Target, UDP-N-acetylmuramate--alanine ligase from the FCB group (possibly a single domain): MESLFSYGTLQYRKVQIETFGRILNGTNDILIGYKLKELKIKNQDVINTSGEENHPIIYKTENKSDFIKGILFKVYKEEIILSDKYEACNYKRINLKFQSGKSGWVYVEK

Starting binder, a 121-residue nanobody: QVQLQESGGGVVGPGGSLRLACAFSGRIDLIDPMAWFRQTPGEERDFVAAIFADWPGASYGDFVEGRFTITRDNAKNTVNLQMNFLKPEDTADYYCAANVDDYYESDYDYWGQGTQVTVSS

Computed backbone of the complex, before any changes:
Amino acid sequence: MESLFSYGTLQYRKVQIETFGRILNGTNDILIGYKLKELKIKNQDVINTSGEENHPIIYKTENKSDFIKGILFKVYKEEIILSDKYEACNYKRINLKFQSGKSGWVYVEK
Amino acid sequence: QVQLQESGGGVVGPGGSLRLACAFSGRIDLIDPMAWFRQTPGEERDFVAAIFADWPGASYGDFVEGRFTITRDNAKNTVNLQMNFLKPEDTADYYCAANVDDYYESDYDYWGQGTQVTVSS
């Protein structure tokens, strides 16, 4: 199984069901050195799924006072492909280490 | 509607120790994390440490190098900073800060008035 950190709409029950066909299990975790900003989504299908026009996106700052609270979900490897389709082209997916000491995938600004 | 009050600052020799405390009150259910910053005149604030209530771990600025420990006492509504092996470079005003627990933002919205730490030979 893989780990996937979500700080945004992938936490929503509706998004999880429509994207993965199931509710995900996860634990709270923190990503240090990143800051959040809003990204206006233009894709109407994504907006319809999430219910929101503005989605969070994070960028690296290198400052240890900056942090992102989120949920580290357990997902199957094939579900990563589904999450990539949902997060669309404005994000890149990288593997990072979180405050808990666990590692996982996260979507960040390109 | 959150109030922060620092205490425990003072004068100490190099290699000495001090323990700072930050008492917090008001709508404390709306804040997380609690943090310490420091500032010398003419410089920007430096991040010292942060502690999260229900989340794993604490984080520290690089200059701390294992010398400081942040702890939280929810029964007393205090956050403490134990400072060991103090150096003259640690001389600063130390501020307690709190982030409003807003899911998409990580800004420190509440600040105390500060407590002075002076490390002198």
């Amino acid at each position: 199984m893989e780990s996937l950190f979500s700080y945004g709409t992938l936490q929503y029950r509706k998004v999880q069901i429509e994207t993965f066909g199931r509710i995900l299990n996860g634990t709270n975790d923190i990503l240090i050195g990143y800051k959040l900003k809003e990204l206006k989504i233009k894709n109407q299908d994504v907006i319809n799924t999430s219910g929101e026009e503005n989605h969070p996106i994070i960028y690296k700052t290198e400052n240890k006072s900056d942090f992102i609270k989120g949920i580290l979900f357990k997902v199957y490897k094939e579900e990563i492909i589904l999450s990539d389709k949902y997060e669309a082209c404005n994000y890149k997916r990288i593997n990072l280490k979180f405050q808990s000491g666990k590692s996982g995938w996260v979507y960040v600004e390109k | 509607q959150v109030q922060l009050q620092e205490s425990g600052g003072g004068v100490v020799g190099p290699g000495g120790s001090l323990r700072l405390a930050c008492a917090f009150s008001g709508r404390i259910d709306l804040i997380d994390p609690m943090a310490w910053f420091r500032q010398t005149p003419g410089e920007e604030r430096d991040f010292v440490a942060a502690i999260f209530a229900d989340w794993p771990g604490a984080s520290y600025g690089d200059f701390v190098e294992g010398r400081f420990t942040i702890t939280r006492d929810n029964a007393k509504n205090t956050v403490n900073l134990q400072m060991n092996f103090l150096k003259p470079e640690d001389t600063a005003d130390y501020y307690c800060a709190a982030n409003v627990d807003d899911y998409y933002e990580s800004d420190y919205d509440y600040w105390g008035q500060g407590t002075q730490v002076t490390v002198s030979s």

The site spans several strands and loops of the target. Its Phe67 meets binder Pro33, Phe52, Asn99 and Ser106. Target Lys69 forms salt bridges with binder Asp32 and Asp101, as target Lys64 does with binder Asp62. The nanobody's CDR2 loop covers target Asn28 to Ile30 and reaches Gln99 and Ser100.

Residues are numbered sequentially along each chain, without an antibody numbering scheme. All structures here are modelled, and every binding outcome is a prediction from them rather than a measurement. The baseline is the best design so far.

## Trial 1: P56F/G57R

For the P56F/G57R variant, we'd expect far weaker binding than the starting design's. Binder Pro56 originally rests on target Asp29 and Ser100, while Gly57 grazes target Gln99. The variant has no reliable placement. Two bulky residues may distort this turn, but their effects cannot be separated.

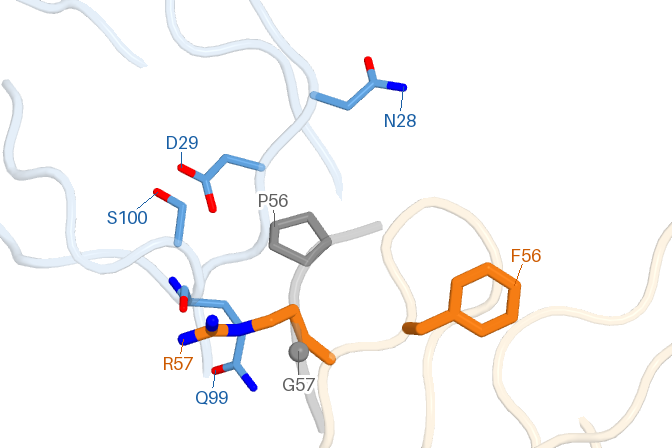
P56F/G57R laid onto the earlier pose, with old side chains gray, new ones orange and target Asn28, Asp29, Gln99 and Ser100 blue. The close-ups each come from a single predicted structure, whose polar contacts are dashed; the discussion ignores those that don't recur across predictions.

## Trial 2: Y103R

Y103R is predicted to be roughly binding-neutral, so the baseline stays. Tyr103 hydrogen-bonds to target Gln11, whereas arginine finds no lasting partner. Binder Ser106 also loses its bond to the target backbone, which suggests that neither bond contributes much.

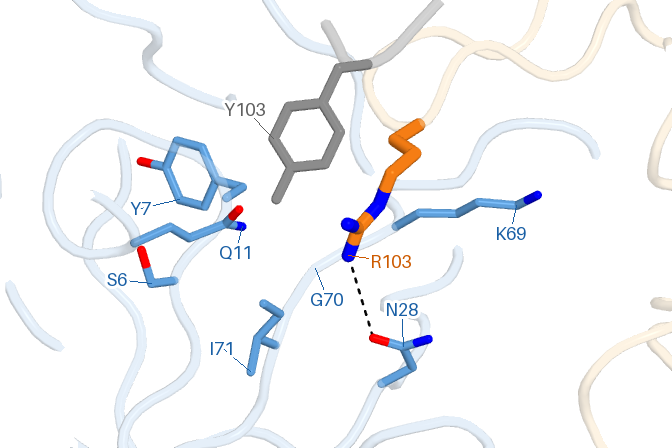
Y103R with target Tyr7, Gln11 and Lys69.

## Trial 3: A58M/S59P/N99K/Y104R

Of the baseline and the A58M/S59P/N99K/Y104R variant, the better predicted binder is the baseline. Met58 lacks alanine's backbone hydrogen bond to target Gln99, and binder Ser106 leaves target Phe67, although Lys99 stays against that ring. Pro59 gains target Ile32, and Arg104 trades target Leu36 and Pro56 for Glu38. The new contacts apparently fail to repay the losses.

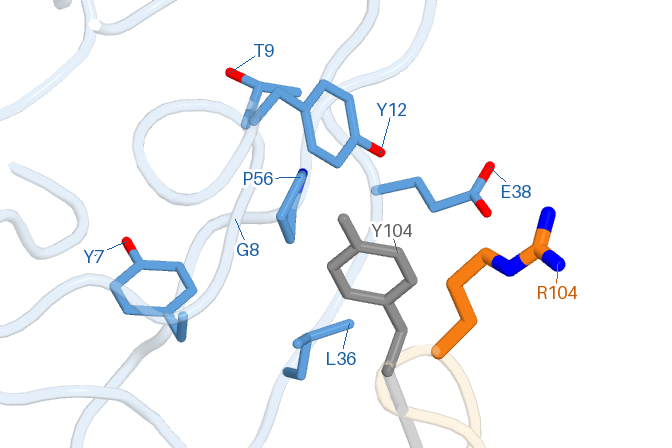
Y104R with target Leu36, Glu38 and Pro56.

## Trial 4: F52P

Carrying F52P, the binder is expected to attach far less firmly. Phe52 lies against target Ile30, Phe67 and Lys69, and no convincing complex emerges with proline. The swap probably empties a hydrophobic contact and may also strain the backbone.

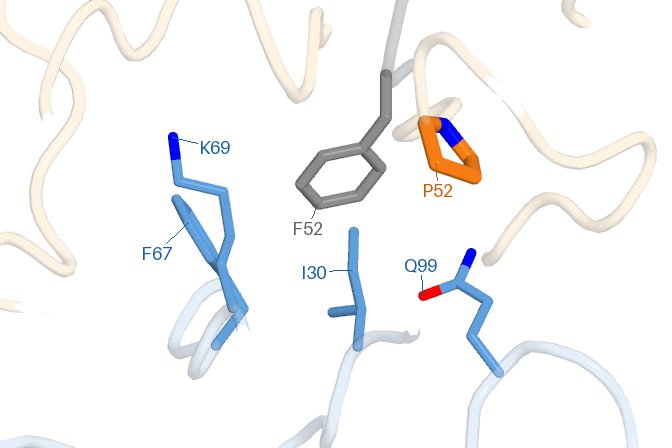
F52P with target Ile30, Phe67 and Lys69.

## Trial 5: G57V

For G57V, we'd expect weaker binding than the baseline's. Gly57 only brushes target Gln99, yet the valine variant cannot be placed with confidence. Lost contact explains little, so perhaps this turn accommodates a β-branched residue poorly.

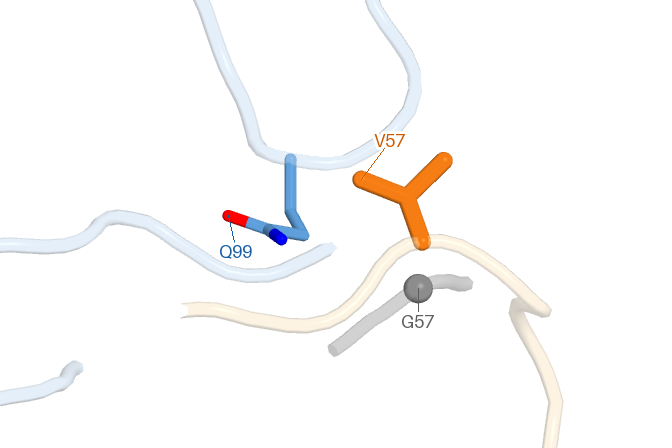
G57V with target Gln99.

## Trial 6: P33F/F52S/W55L/S106D

P33F/F52S/W55L/S106D is a large predicted loss for binding. It replaces three partners of target Phe67, along with the tryptophan covering target Asn28 to Ile30. The binding geometry becomes uncertain, and no one swap can be blamed.

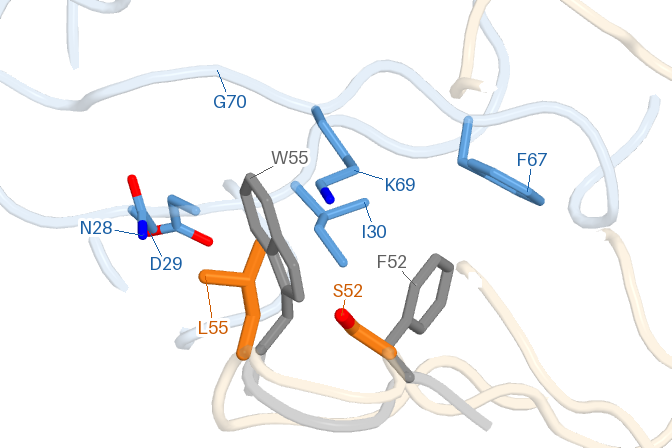
W55L and F52S with target Asn28, Ile30, Phe67 and Lys69.

## Trial 7: W55E/N99V/Y103R/S106W

Between the baseline and W55E/N99V/Y103R/S106W, the better predicted binder is the variant, which becomes the baseline. Where Ser106 touches only target Phe67, Trp106 spreads over Leu36, Phe67, Ile68 and Lys69. Val99 keeps the contact with target Phe67, Glu55 retains only target Ile30, and Arg103 skims target Tyr12. A broad indole on this largely nonpolar patch plausibly drives the gain, though the trial does not isolate it.

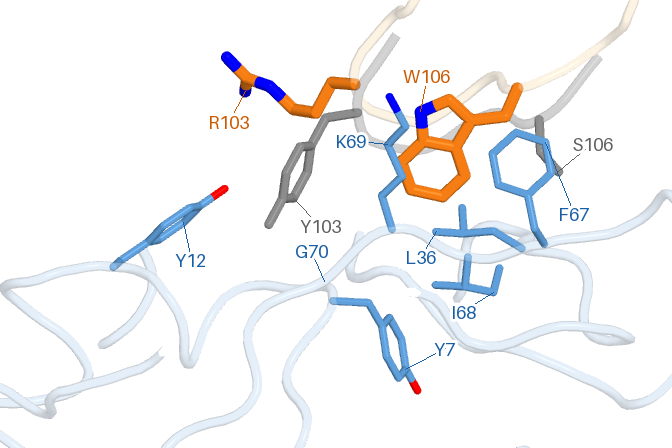
S106W and Y103R with target Tyr12, Leu36, Phe67, Ile68 and Lys69.

## Trial 8: W106F/Y108V

With W106F/Y108V, the binder is predicted to hold far less firmly than the baseline. Both swaps shrink aromatic residues that lie on target Phe67, and the variant finds no dependable fit. Reduced coverage of that patch is a likely cause.

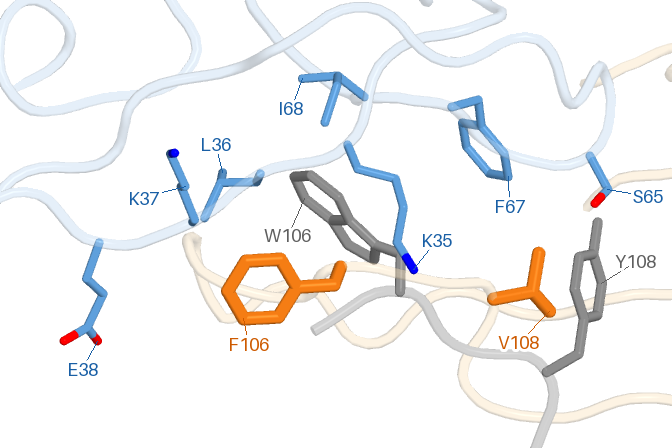
W106F/Y108V with target Leu36, Ser65, Phe67 and Ile68.

## Trial 9: E55I

For E55I, we'd expect stronger binding than the baseline's, and the swap is kept. Glu55 touches target Ile30, whereas isoleucine reaches Asn28, Gln99 and Ser100, the last of which binder Pro56 releases. The benefit may come from added packing and from removing a negative charge near target Asp29.

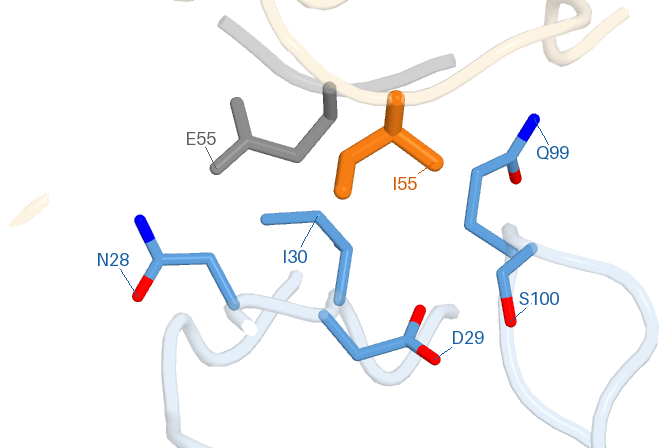
E55I with target Asn28, Asp29, Ile30, Gln99 and Ser100.

## Trial 10: G57N/Y108W

G57N/Y108W is a predicted gain for binding, and both swaps join the baseline. Gly57 and Tyr108 make only glancing contact beforehand. Asn57 hydrogen-bonds to target Gln99 through its backbone, while its side chain bonds to that residue's backbone. Trp108 lies on target Phe67 and bonds to the backbone of target Ser65, as suits a ring bearing an NH donor. Either swap, or both, may be responsible.

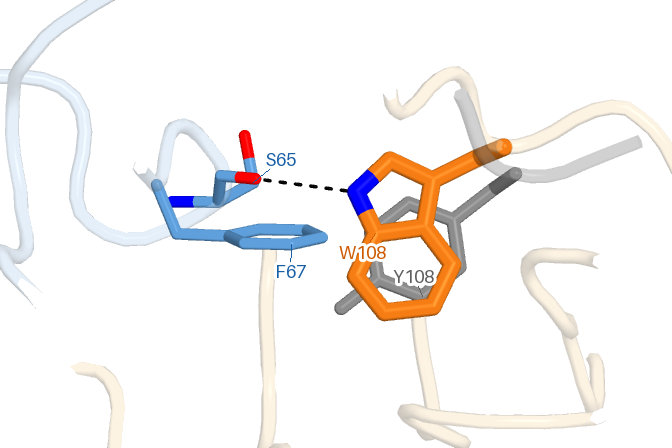
Y108W with target Ser65 and Phe67.

## Trial 11: A58T/E105T

Of the baseline and A58T/E105T, the baseline is the better modelled binder. Thr58 keeps its backbone bond to target Gln99, but binder Asn57 loses its own, and Ile55 parts from the same glutamine. Thr105, replacing an unengaged glutamate, grazes target Leu36 as binder Trp106 loses it. The cost seems to fall on neighbouring residues.

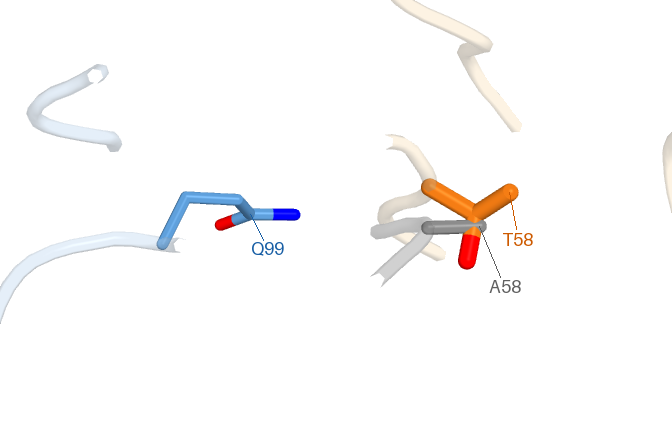
A58T with target Gln99.

## Trial 12: V99R/Y104F

Carrying V99R/Y104F, the binder is expected to attach much less firmly. A long, charged side chain replaces the valine on target Phe67, and Phe104 lacks the hydroxyl for tyrosine's hydrogen bond to target Tyr12. No trustworthy structure shows which matters more.

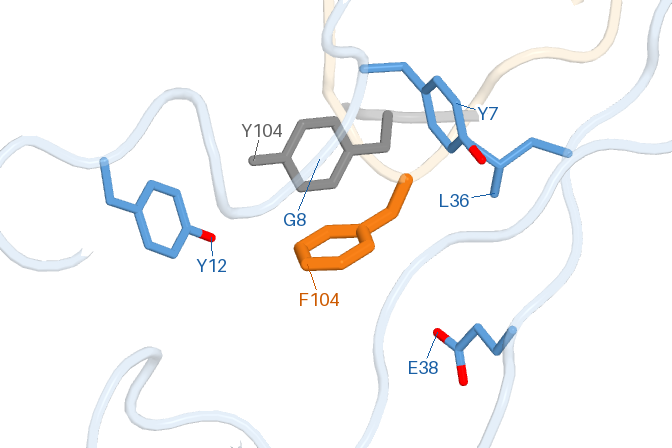
Y104F with target Tyr7, Tyr12 and Leu36.

## Trial 13: V99R/W106N

For V99R/W106N, we'd expect binding far below the baseline's. Arg99 still meets target Phe67, but Asn106 scarcely reaches it and gives up the rest of tryptophan's patch. Binder Trp108 also loses its bond to target Ser65. The contacts point toward position 106 without clearing the arginine.

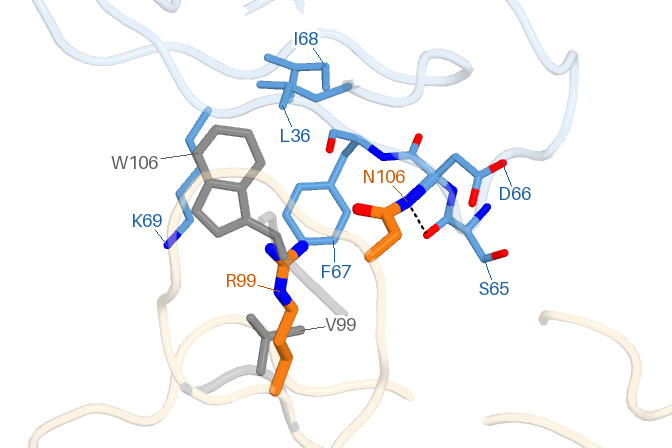
V99R/W106N with target Leu36, Ser65, Phe67 and Lys69.

## Trial 14: D32R/P33G/F52Y/A58V

D32R/P33G/F52Y/A58V is a large computed loss for binding. Arginine puts a positive charge where Asp32 pairs with target Lys69, and the other swaps alter partners of target Ile30, Ile32, Phe67 and Gln99. Repulsion is plausible, but the modelled complex is too uncertain to assign a cause.

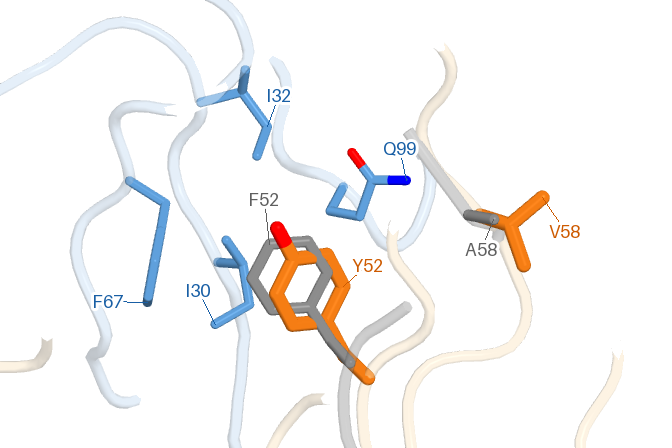
F52Y and A58V with target Ile30, Ile32, Phe67 and Gln99.

## Trial 15: N57A/S59T/D101E/W108N

Between the baseline and N57A/S59T/D101E/W108N, the baseline is by far the better predicted binder. Ala57 loses asparagine's hydrogen bonds to target Gln99, Glu101 fails to keep the salt bridge to target Lys69, and Asn108 has no stable contact. The binder shifts, pulling Trp106 off much of its patch. Thr59 engages target Lys64 and Gln99, apparently too little to compensate.

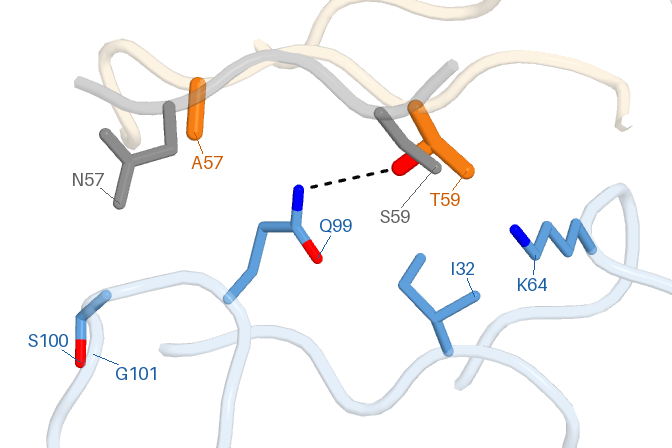
S59T and N57A with target Ile32, Lys64 and Gln99.

## Trial 16: A58T/Y104F

With A58T/Y104F, the binder is predicted to attach less firmly. Phe104 gives up the hydrogen bond to target Tyr12 and only brushes Gln11 and Leu36. Thr58 again keeps its backbone bond to target Gln99 while binder Asn57 loses its own. Either loss could account for the decline.

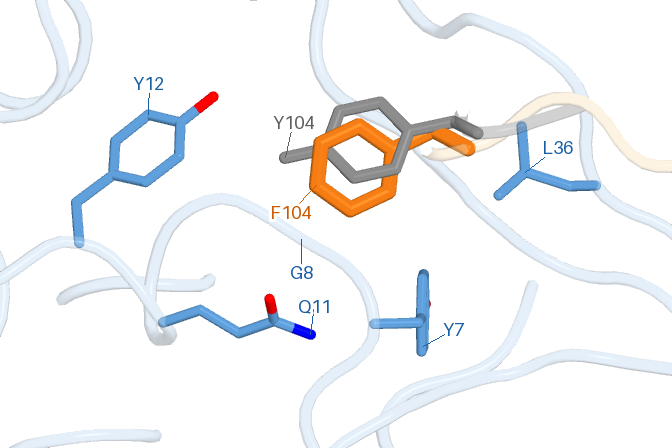
Y104F with target Gln11, Tyr12 and Leu36.

## Trial 17: A58T/W106N

For A58T/W106N, we'd expect much weaker binding than the baseline's. Asn106 touches target Phe67 and bonds to its backbone but leaves Leu36, Ile68 and Lys69. Binder Asp32 and Asn57 lose backbone bonds, which new links from Arg103 and Tyr104 to target Glu52 do not appear to offset. The drop exceeds those of the other A58T variants, suggesting that losing Trp106 is costly.

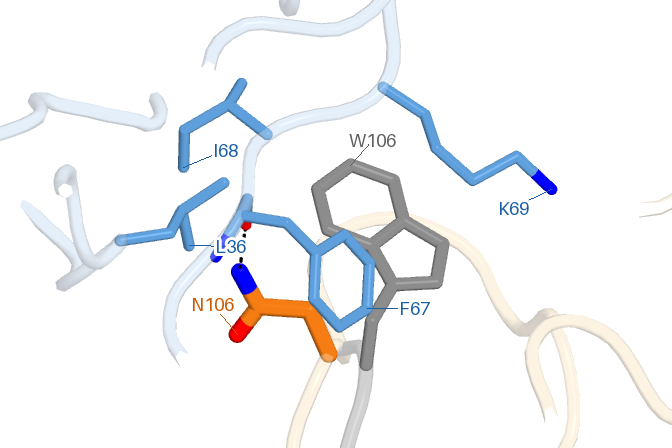
W106N with target Leu36, Phe67, Ile68 and Lys69.

## The resulting design

The best design is the trial 10 baseline, carrying W55I/G57N/N99V/Y103R/S106W/Y108W. It is predicted to bind far better than the start, with moderate confidence in its interface.

Final sequence: QVQLQESGGGVVGPGGSLRLACAFSGRIDLIDPMAWFRQTPGEERDFVAAIFADIPNASYGDFVEGRFTITRDNAKNTVNLQMNFLKPEDTADYYCAAVVDDRYEWDWDYWGQGTQVTVSS

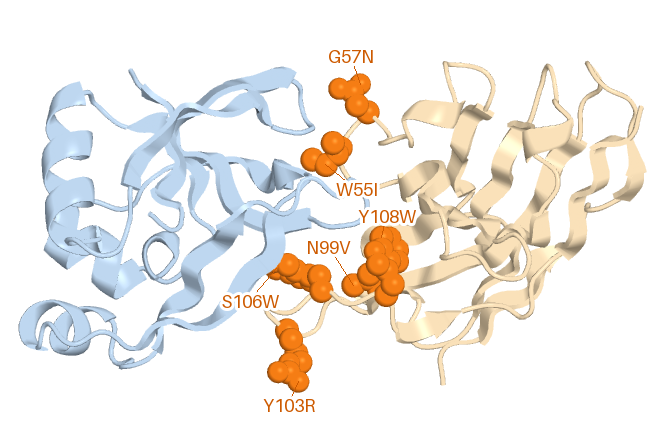
The final complex, with the target pale blue, the binder pale orange and side chains that differ from the start as orange spheres.

The predictions favor a nonpolar enclosure for target Phe67, built from binder Pro33, Phe52, Val99, Trp106 and Trp108. Among these, only Phe52 is tested alone, though every variant that gives up Trp106 fares far worse. Around this core, binder Asp32 and Asp101 pair with target Lys69, Asp62 pairs with target Lys64, and Tyr104 hydrogen-bonds to target Tyr12.

In CDR2, they favor isoleucine over glutamate at position 55, where it finally rests on target Asp29, Ile30 and Gln99. Binder Asn57 and a small Ala58 supply hydrogen bonds to that glutamine.

The predictions argue directly against proline at binder position 52 and valine at 57. On the weaker evidence of combined swaps, they also discourage larger residues at 58, positive charge at 32 or 99, removing the hydroxyl at 104, and shrinking either tryptophan.